An exposed phenylalanine, set between a hydrophobic patch and a cluster of arginines, marks this site on a CBS domain-containing protein from unclassified Candidatus Omnitrophota.

Target sequence: MKIKCPYCGHENIAGADHCDKCLHSFTQKDLPTPGKDKVQKLIMTETVSNFISKIPPIIVSPETSVQEVIDKMQALPMKGCVLICNSKKKLLGIASIRDILLKVAGIVDEKKRNTFPVKNILTPNPECLDKDAPLSFALHKMFIGRFRHVPVLDNGVPIGVVSTRDIIEYFNKKK

The starting minibinder has 74 residues and two helices: DDDDDEEIERLMERLLKVEQEEVSEIIRLPREVRRRLGPDEIIGLLPPNAILDYLENVRIFLEFRRRRERRRRQ

Co-folded model of the target and the binder:
Amino acid sequence: MKIKCPYCGHENIAGADHCDKCLHSFTQKDLPTPGKDKVQKLIMTETVSNFISKIPPIIVSPETSVQEVIDKMQALPMKGCVLICNSKKKLLGIASIRDILLKVAGIVDEKKRNTFPVKNILTPNPECLDKDAPLSFALHKMFIGRFRHVPVLDNGVPIGVVSTRDIIEYFNKKK
Amino acid sequence: DDDDDEEIERLMERLLKVEQEEVSEIIRLPREVRRRLGPDEIIGLLPPNAILDYLENVRIFLEFRRRRERRRRQ
Repeated sequence: MKIKCPYCGHENIAGADHCDKCLHSFTQKDLPTPGKDKVQKLIMTETVSNFISKIPPIIVSPETSVQEVIDKMQALPMKGCVLICNSKKKLLGIASIRDILLKVAGIVDEKKRNTFPVKNILTPNPECLDKDAPLSFALHKMFIGRFRHVPVLDNGVPIGVVSTRDIIEYFNKKK
Repeated sequence: DDDDDEEIERLMERLLKVEQEEVSEIIRLPREVRRRLGPDEIIGLLPPNAILDYLENVRIFLEFRRRRERRRRQ
């Protein structure tokens, strides 16, 4: 019998005290007993696809200017990040409001932002999840990796984003 | 039940801490970055978006906690 690592998703033999791939040690908090806790069962069995924001993610090309990215992030409803994809719809990177503040604002002259491509400031190879991954994998990335947004992919193609807010709203509405 | 609601409250609280840490970093951005920003950039980019998201999540959490407190007294 095998269990999936809550940190990276690698399958390990039952009873292992650490993951063979990422070498993270399993603790009692990381190895819930199935059927003893409804919330832990939900976290381990519900897929991230059920928590994707209903508002579609902003997807742009690497050549999209940072000014266009800023304009898209400010449009209502406002978005905290954009996904950068190639022409084959594969995810290349992510850019957040923090990236704009630290890498563009006051650094890239306002007159040059229309020709300055987002590929120059993106975070490449973002942590992401397959659509069938359990919610626990998203929570791990948020709690340990401190990511507020996790792209969700179907065969490398983004289908949405799960955010800390999406999860909070889900549990607030569930009675 | 109350045990499930307690686990959900703890989960929400941990998620809020992730949000709070990001907002705190944005607020504490180096003085040089903030001085580089003109008034239009400040209004158009940040901090309103990140702060408003955080405050809404705090409101949601407090509402959940208040409902749980009422259930415990019944």

Structures and outcomes here are computed rather than measured, with each binding verdict resting on a predicted interface. Every mutant changes the binder and is compared with the parent sequence, the best design so far.

Say we engineer L15M+R67H into the binder. Gain, loss, or no real change in predicted binding?

Result: Loss. In the parent sequence, L15 on helix 1 nestles among target L139, F143, T164, I167 and I168, while R67 on helix 2 hydrogen-bonds to target N172. The mutant cannot be placed reliably, and either change could be responsible.

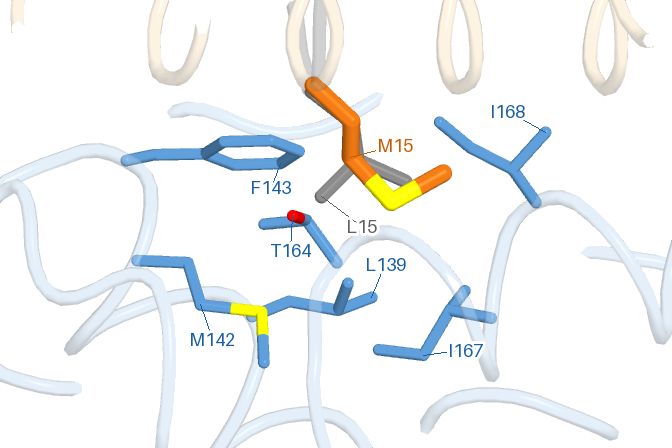
L15M beside target L139, F143 and I168, with the old side chain gray, the new one orange and target residues blue. Each close-up shows one of several predicted models, with close polar atoms joined by dashes; the description keeps to bonds found in a majority of the models.

Could you check whether V18Q+E21W+L45W gives the target a stronger partner?

Result: No, a weaker one is predicted. Binder V18 originally touches target F143 and R146, E21 pairs with R146, and L45 meets target I70 and I100. Added polarity, lost charge or extra bulk could each hurt, but the mutant's position is uncertain.

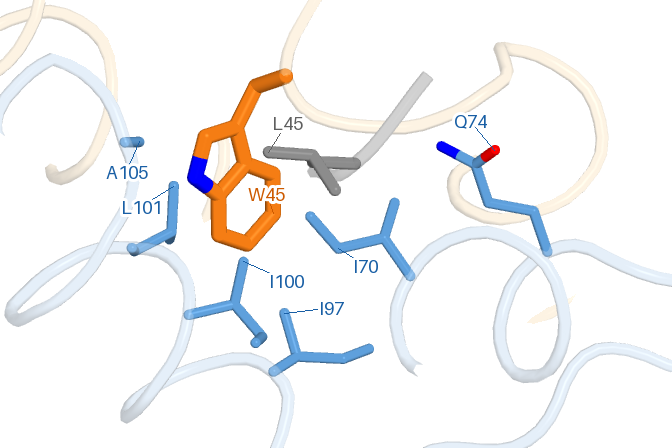
L45W, overlaid on the earlier pose, near target I70 and I100.

Is M12E+R36H+E56L worth pursuing for binding?

Result: No, it is expected to bind worse. Beforehand, M12 contacts target F171 and N172, R36 meets target G106 and I107, and E56 lies against target R165. No dependable arrangement emerges afterward, and the effects cannot be separated.

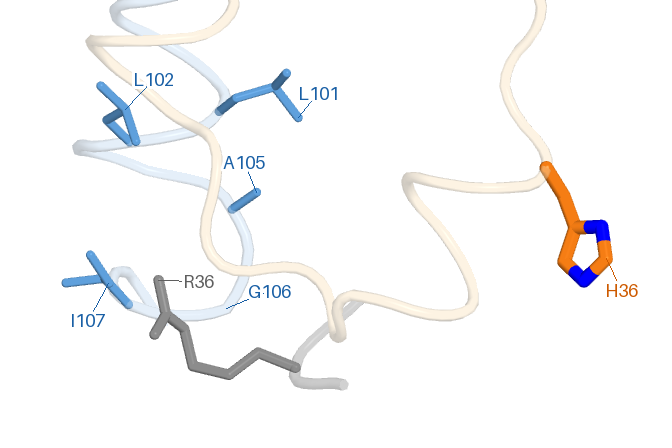
R36H, overlaid on the earlier pose, near target G106 and I107.

Would L45G likely compromise the binder's hold?

Result: Unlikely; the modelled hold stays about the same. Glycine gives up helix 2 contacts with target I70 and I100, and binder G44 loses its backbone hydrogen bond to target Q74. Binder I43 picks up target I70 and A105, perhaps compensating. The change is not kept.

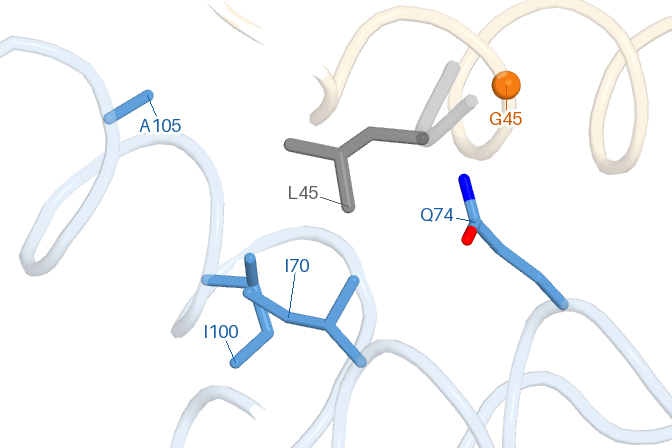
L45G with target I70, Q74 and I100.

Tighter or looser predicted binding after E21S?

Result: Looser. E21 on helix 1 forms a salt bridge with target R146, which short, neutral serine cannot reproduce. That loss is the likely cause, although the mutant has no trustworthy placement to inspect.

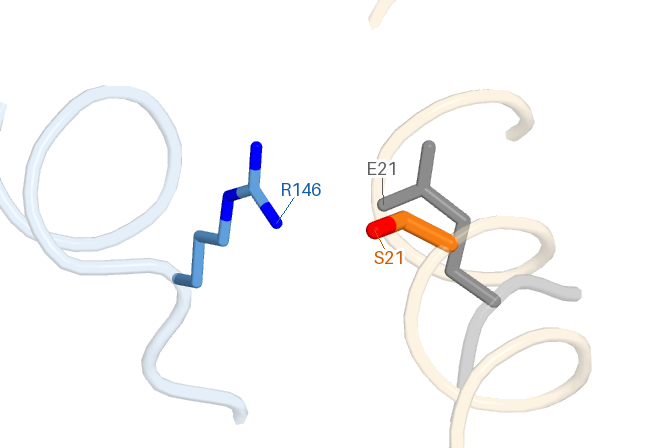
E21S beside target R146.

Does Q20E reduce the binder's affinity for the target?

Result: No, predicted affinity increases greatly. Neither residue at this helix 1 position steadily touches the target. Elsewhere, binder I43 gains target I70, I100 and A105, while contacts with target I107 and Q74 disappear. Extra negative charge may suit the arginine-rich site, but no direct contact explains the gain. Q20E joins the parent sequence.

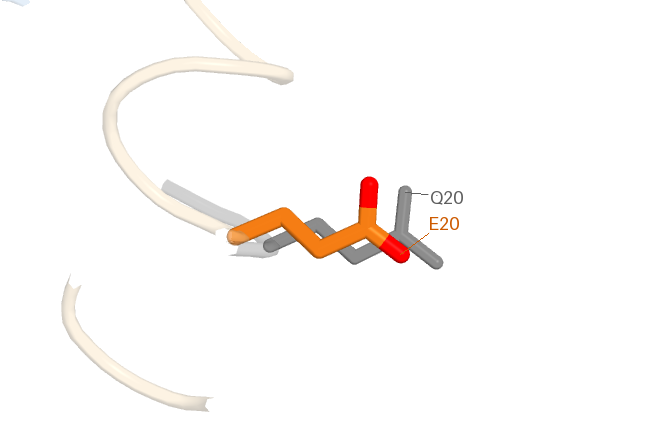
Q20E, with no target residue close enough to draw.

Say we introduce D4E+L37Y. Gain, loss, or no real change in computed binding?

Result: Gain. Position 4 trades target K38 and V39 for a salt bridge with target K175, plausibly through glutamate's longer reach, and binder D5 joins in. Y37, like the leucine before it, only grazes target A105. Binder D40 replaces E41 as the partner of target R113. Both changes carry forward, though neither can be credited alone.

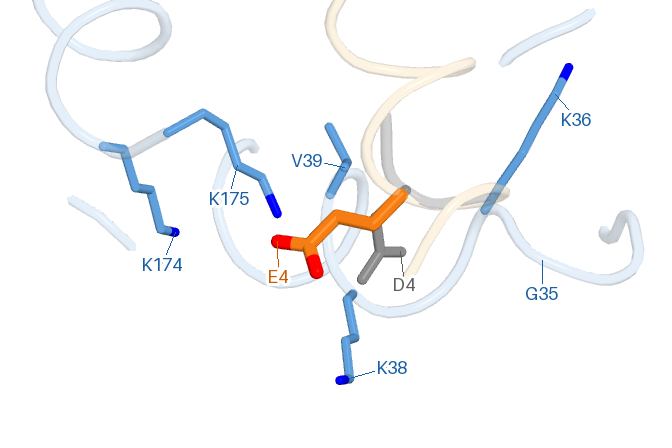
D4E with target K38, V39 and K175.

Can you tell whether I43D gives the target a stronger partner than the parent sequence?

Result: No, a far weaker one is predicted. I43 on helix 2 rests against target L101, whereas aspartate finds no lasting contact. Nearby polar contacts rearrange, apparently without making up for the lost hydrophobic packing.

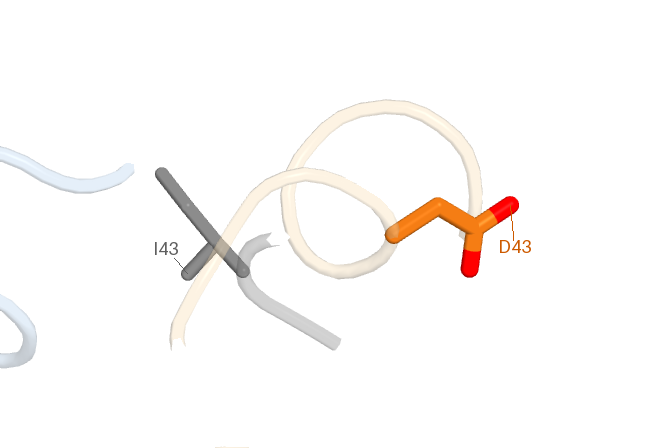
I43D, with the old binder overlaid on the new pose and no target residue near enough to draw.

Is L16F worth pursuing for binding?

Result: No, it is predicted to bind far worse. L16 on helix 1 leans on target I168. Phenylalanine is also hydrophobic, so its larger, rigid ring may be the problem, but the mutant's placement is too uncertain to confirm crowding.

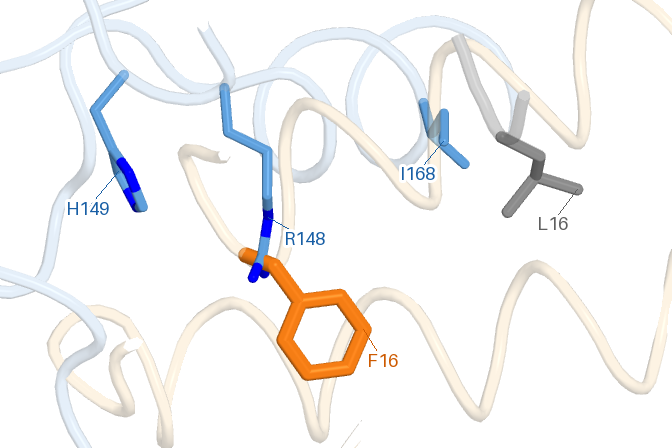
L16F, overlaid on the earlier pose, near target R148, H149 and I168.

Would E4Y+R14I+F64A likely compromise the binder's hold?

Result: Yes, the predicted hold weakens severely. The changes remove the charge pairing E4 with target K175, the arginine lying against target F143, and the helix 2 ring that also meets K175. No reliable complex emerges, and the blame cannot be divided.

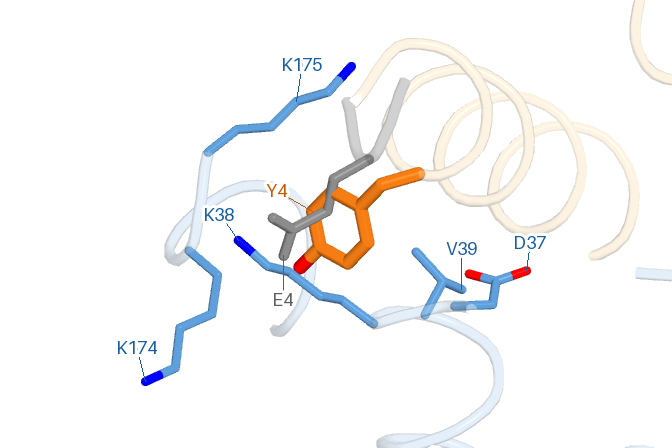
E4Y with target K38, V39 and K175.

Tighter or looser modelled binding after D1Q?

Result: Looser. The binder's first residue shifts from brushing target K175 to brushing target P34 and G35. Binder E4 loses its salt bridge to K175, although E19 gains one with target R148. An acidic tip may help keep the helix near that lysine.

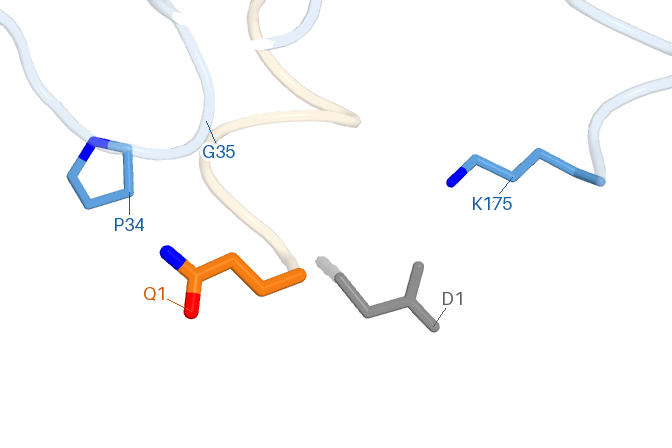
D1Q with target P34, G35 and K175.

Does R14E+R67F reduce the binder's affinity?

Result: Yes, predicted affinity falls sharply. E14 still touches target F143, but a carboxylate generally suits an aromatic face less well than arginine does. F67 rests on target K175 and forfeits the hydrogen bonds to target N172. Either change, or both, could matter.

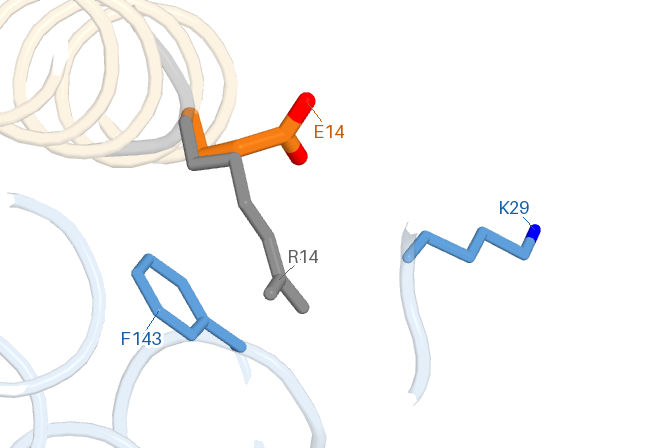
R14E with target K29 and F143.

Say we build in L45G+L46E+N57E. Gain, loss, or no real change in predicted binding?

Result: A large loss. On helix 2 of the parent sequence, L45 skims target Q74, L46 sits against target I97 and I100, and N57 hydrogen-bonds to target R165. The mutant has no convincing placement. Since L45G is tolerated in the starting design, suspicion falls on the glutamates, especially the one facing isoleucines, though neither is tested alone.

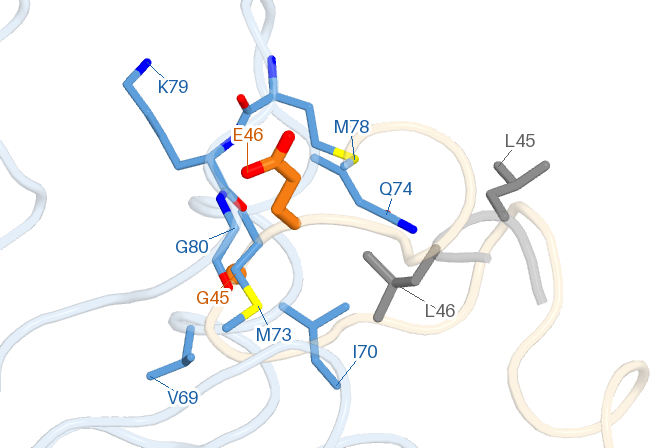
L46E and L45G, overlaid on the earlier pose, near target I70, Q74 and M78.

Could you check whether Y37F gives the target a stronger partner?

Result: No, a weaker one is expected. Tyrosine, late in helix 1, only grazes target A105, while phenylalanine settles against target G106 and I107. These contacts do not explain why removing the hydroxyl hurts.

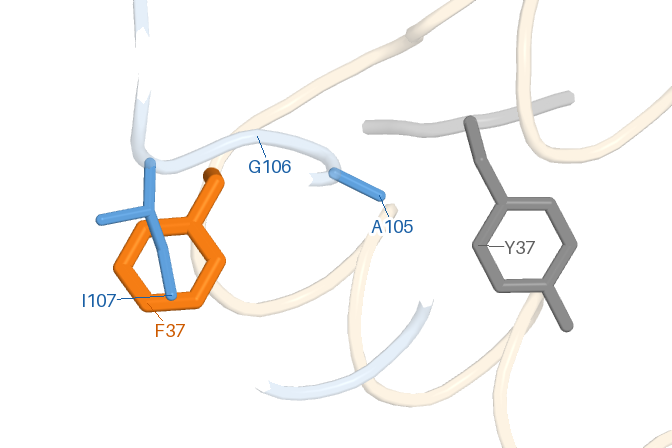
Y37F, with the old binder overlaid on the new pose, near target A105, G106 and I107.

Is P30G+V33A+R67K worth pursuing for binding?

Result: Yes, it is predicted to bind better. G30 and A33 make only glancing contact around target L101. K67 preserves the hydrogen bonds to target N172 and adds contact with target K175. Binder E19 takes over the salt bridge to target R148 from E22, which now pairs with target R98, and binder F64 gains a backbone hydrogen bond to N172. All three changes enter the parent sequence, their separate contributions unknown.

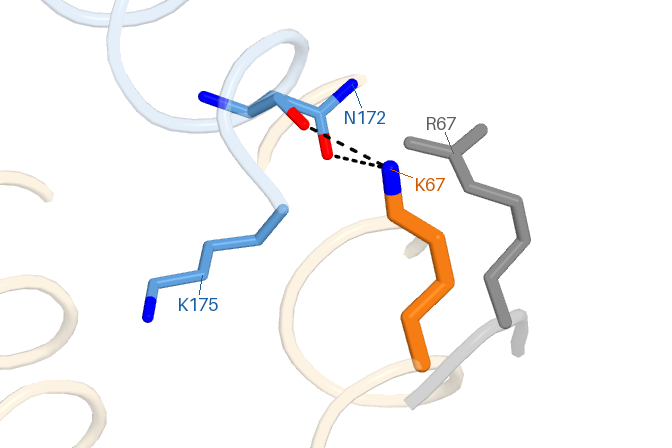
R67K with target N172 and K175.

Would R71Q likely compromise the binder's hold?

Result: Unlikely; the computed hold stays about the same. Near the end of helix 2, glutamine replaces packing against target K175 with a hydrogen bond. Binder E4 loses its bridge to K175 and K67 loses a hydrogen bond to target N172, so the effects may cancel. The parent sequence keeps R71.

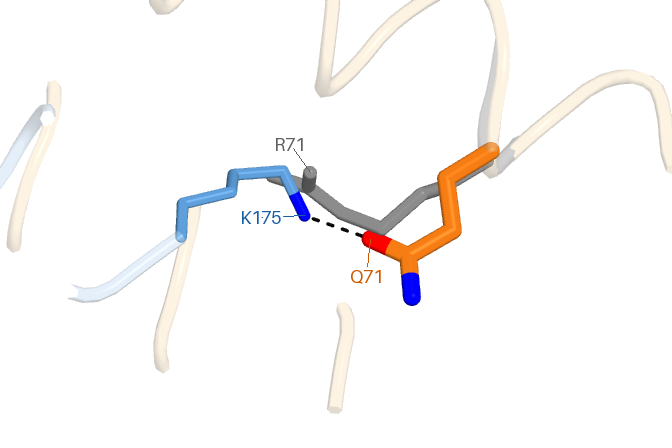
R71Q beside target K175.

Tighter or looser predicted binding after E56P?

Result: Much looser. E56 lies against target R165, which proline hardly reaches, and binder E19 and I60 lose target R148 and E169, respectively. Proline lacks the backbone hydrogen a helix needs, so it probably distorts helix 2.

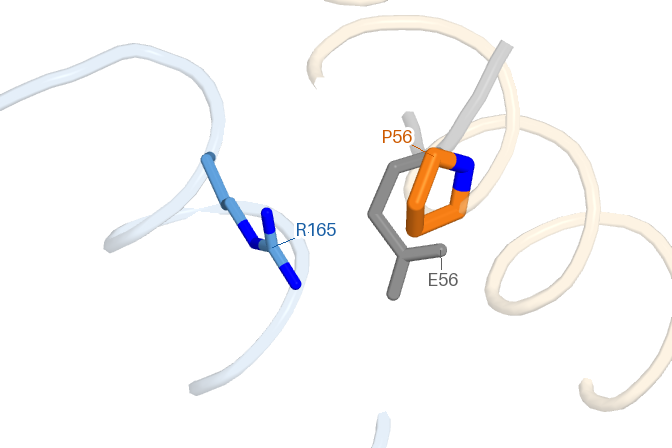
E56P beside target R165.

Does I26E reduce the binder's affinity?

Result: Yes, modelled affinity drops steeply. I26 on helix 1 covers target I97 and L101. Glutamate keeps I97, loses L101 and pairs with target R148, while binder E19 loses that same pairing. The mutant seems to sacrifice hydrophobic contact merely to relocate a salt bridge.

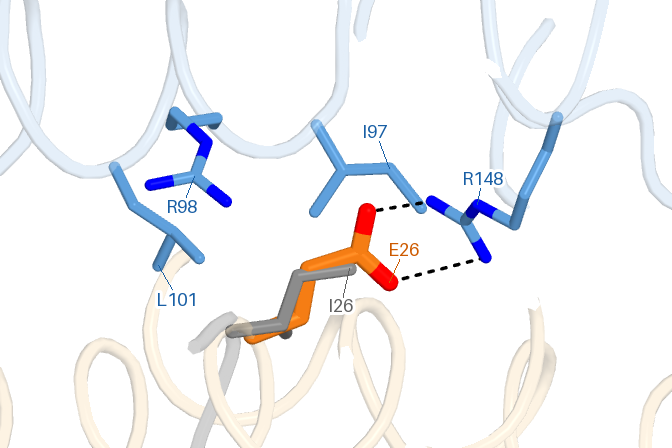
I26E with target I97, L101 and R148.

The best design overall carries D4E+Q20E+P30G+V33A+L37Y+R67K and is predicted, with a confidently modelled interface, to bind far better than the start: DDDEDEEIERLMERLLKVEEEEVSEIIRLGREARRRYGPDEIIGLLPPNAILDYLENVRIFLEFRRKRERRRRQ

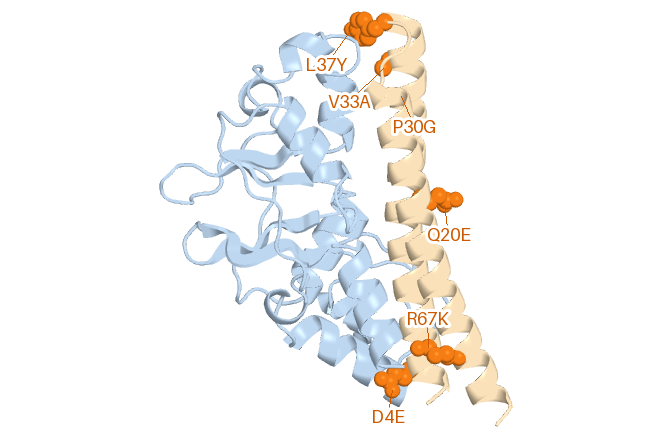
The final complex, target pale blue and binder pale orange, with side chains that differ from the start as orange spheres.

The predictions favor a binder that covers two hydrophobic patches with aliphatic side chains. Binder I8, L11, L15 and V18 line the patch around target F143 and F171, while binder I26, L29, I42, I43 and L46 cover the one around target I97, L101 and A105. Binder L45 appears dispensable, at least in the starting design.

Around these patches, the favored design meets positive charge with acids: binder E4 and D5 face target K175, E21 faces R146, E19 and D53 face R148, E22 and E25 face R98, and D40 faces R113. The binder also fares better with D1, E20 and Y37, for less direct reasons. At position 67, lysine or arginine maintains hydrogen bonds to target N172.

The predictions argue against acids at the binder's hydrophobic positions 26 and 43, phenylalanine at 16 or 37, proline at 56, and removing the charge at 1 or 21. Negative charge appears to suit this target as long as the hydrophobic contacts stay intact.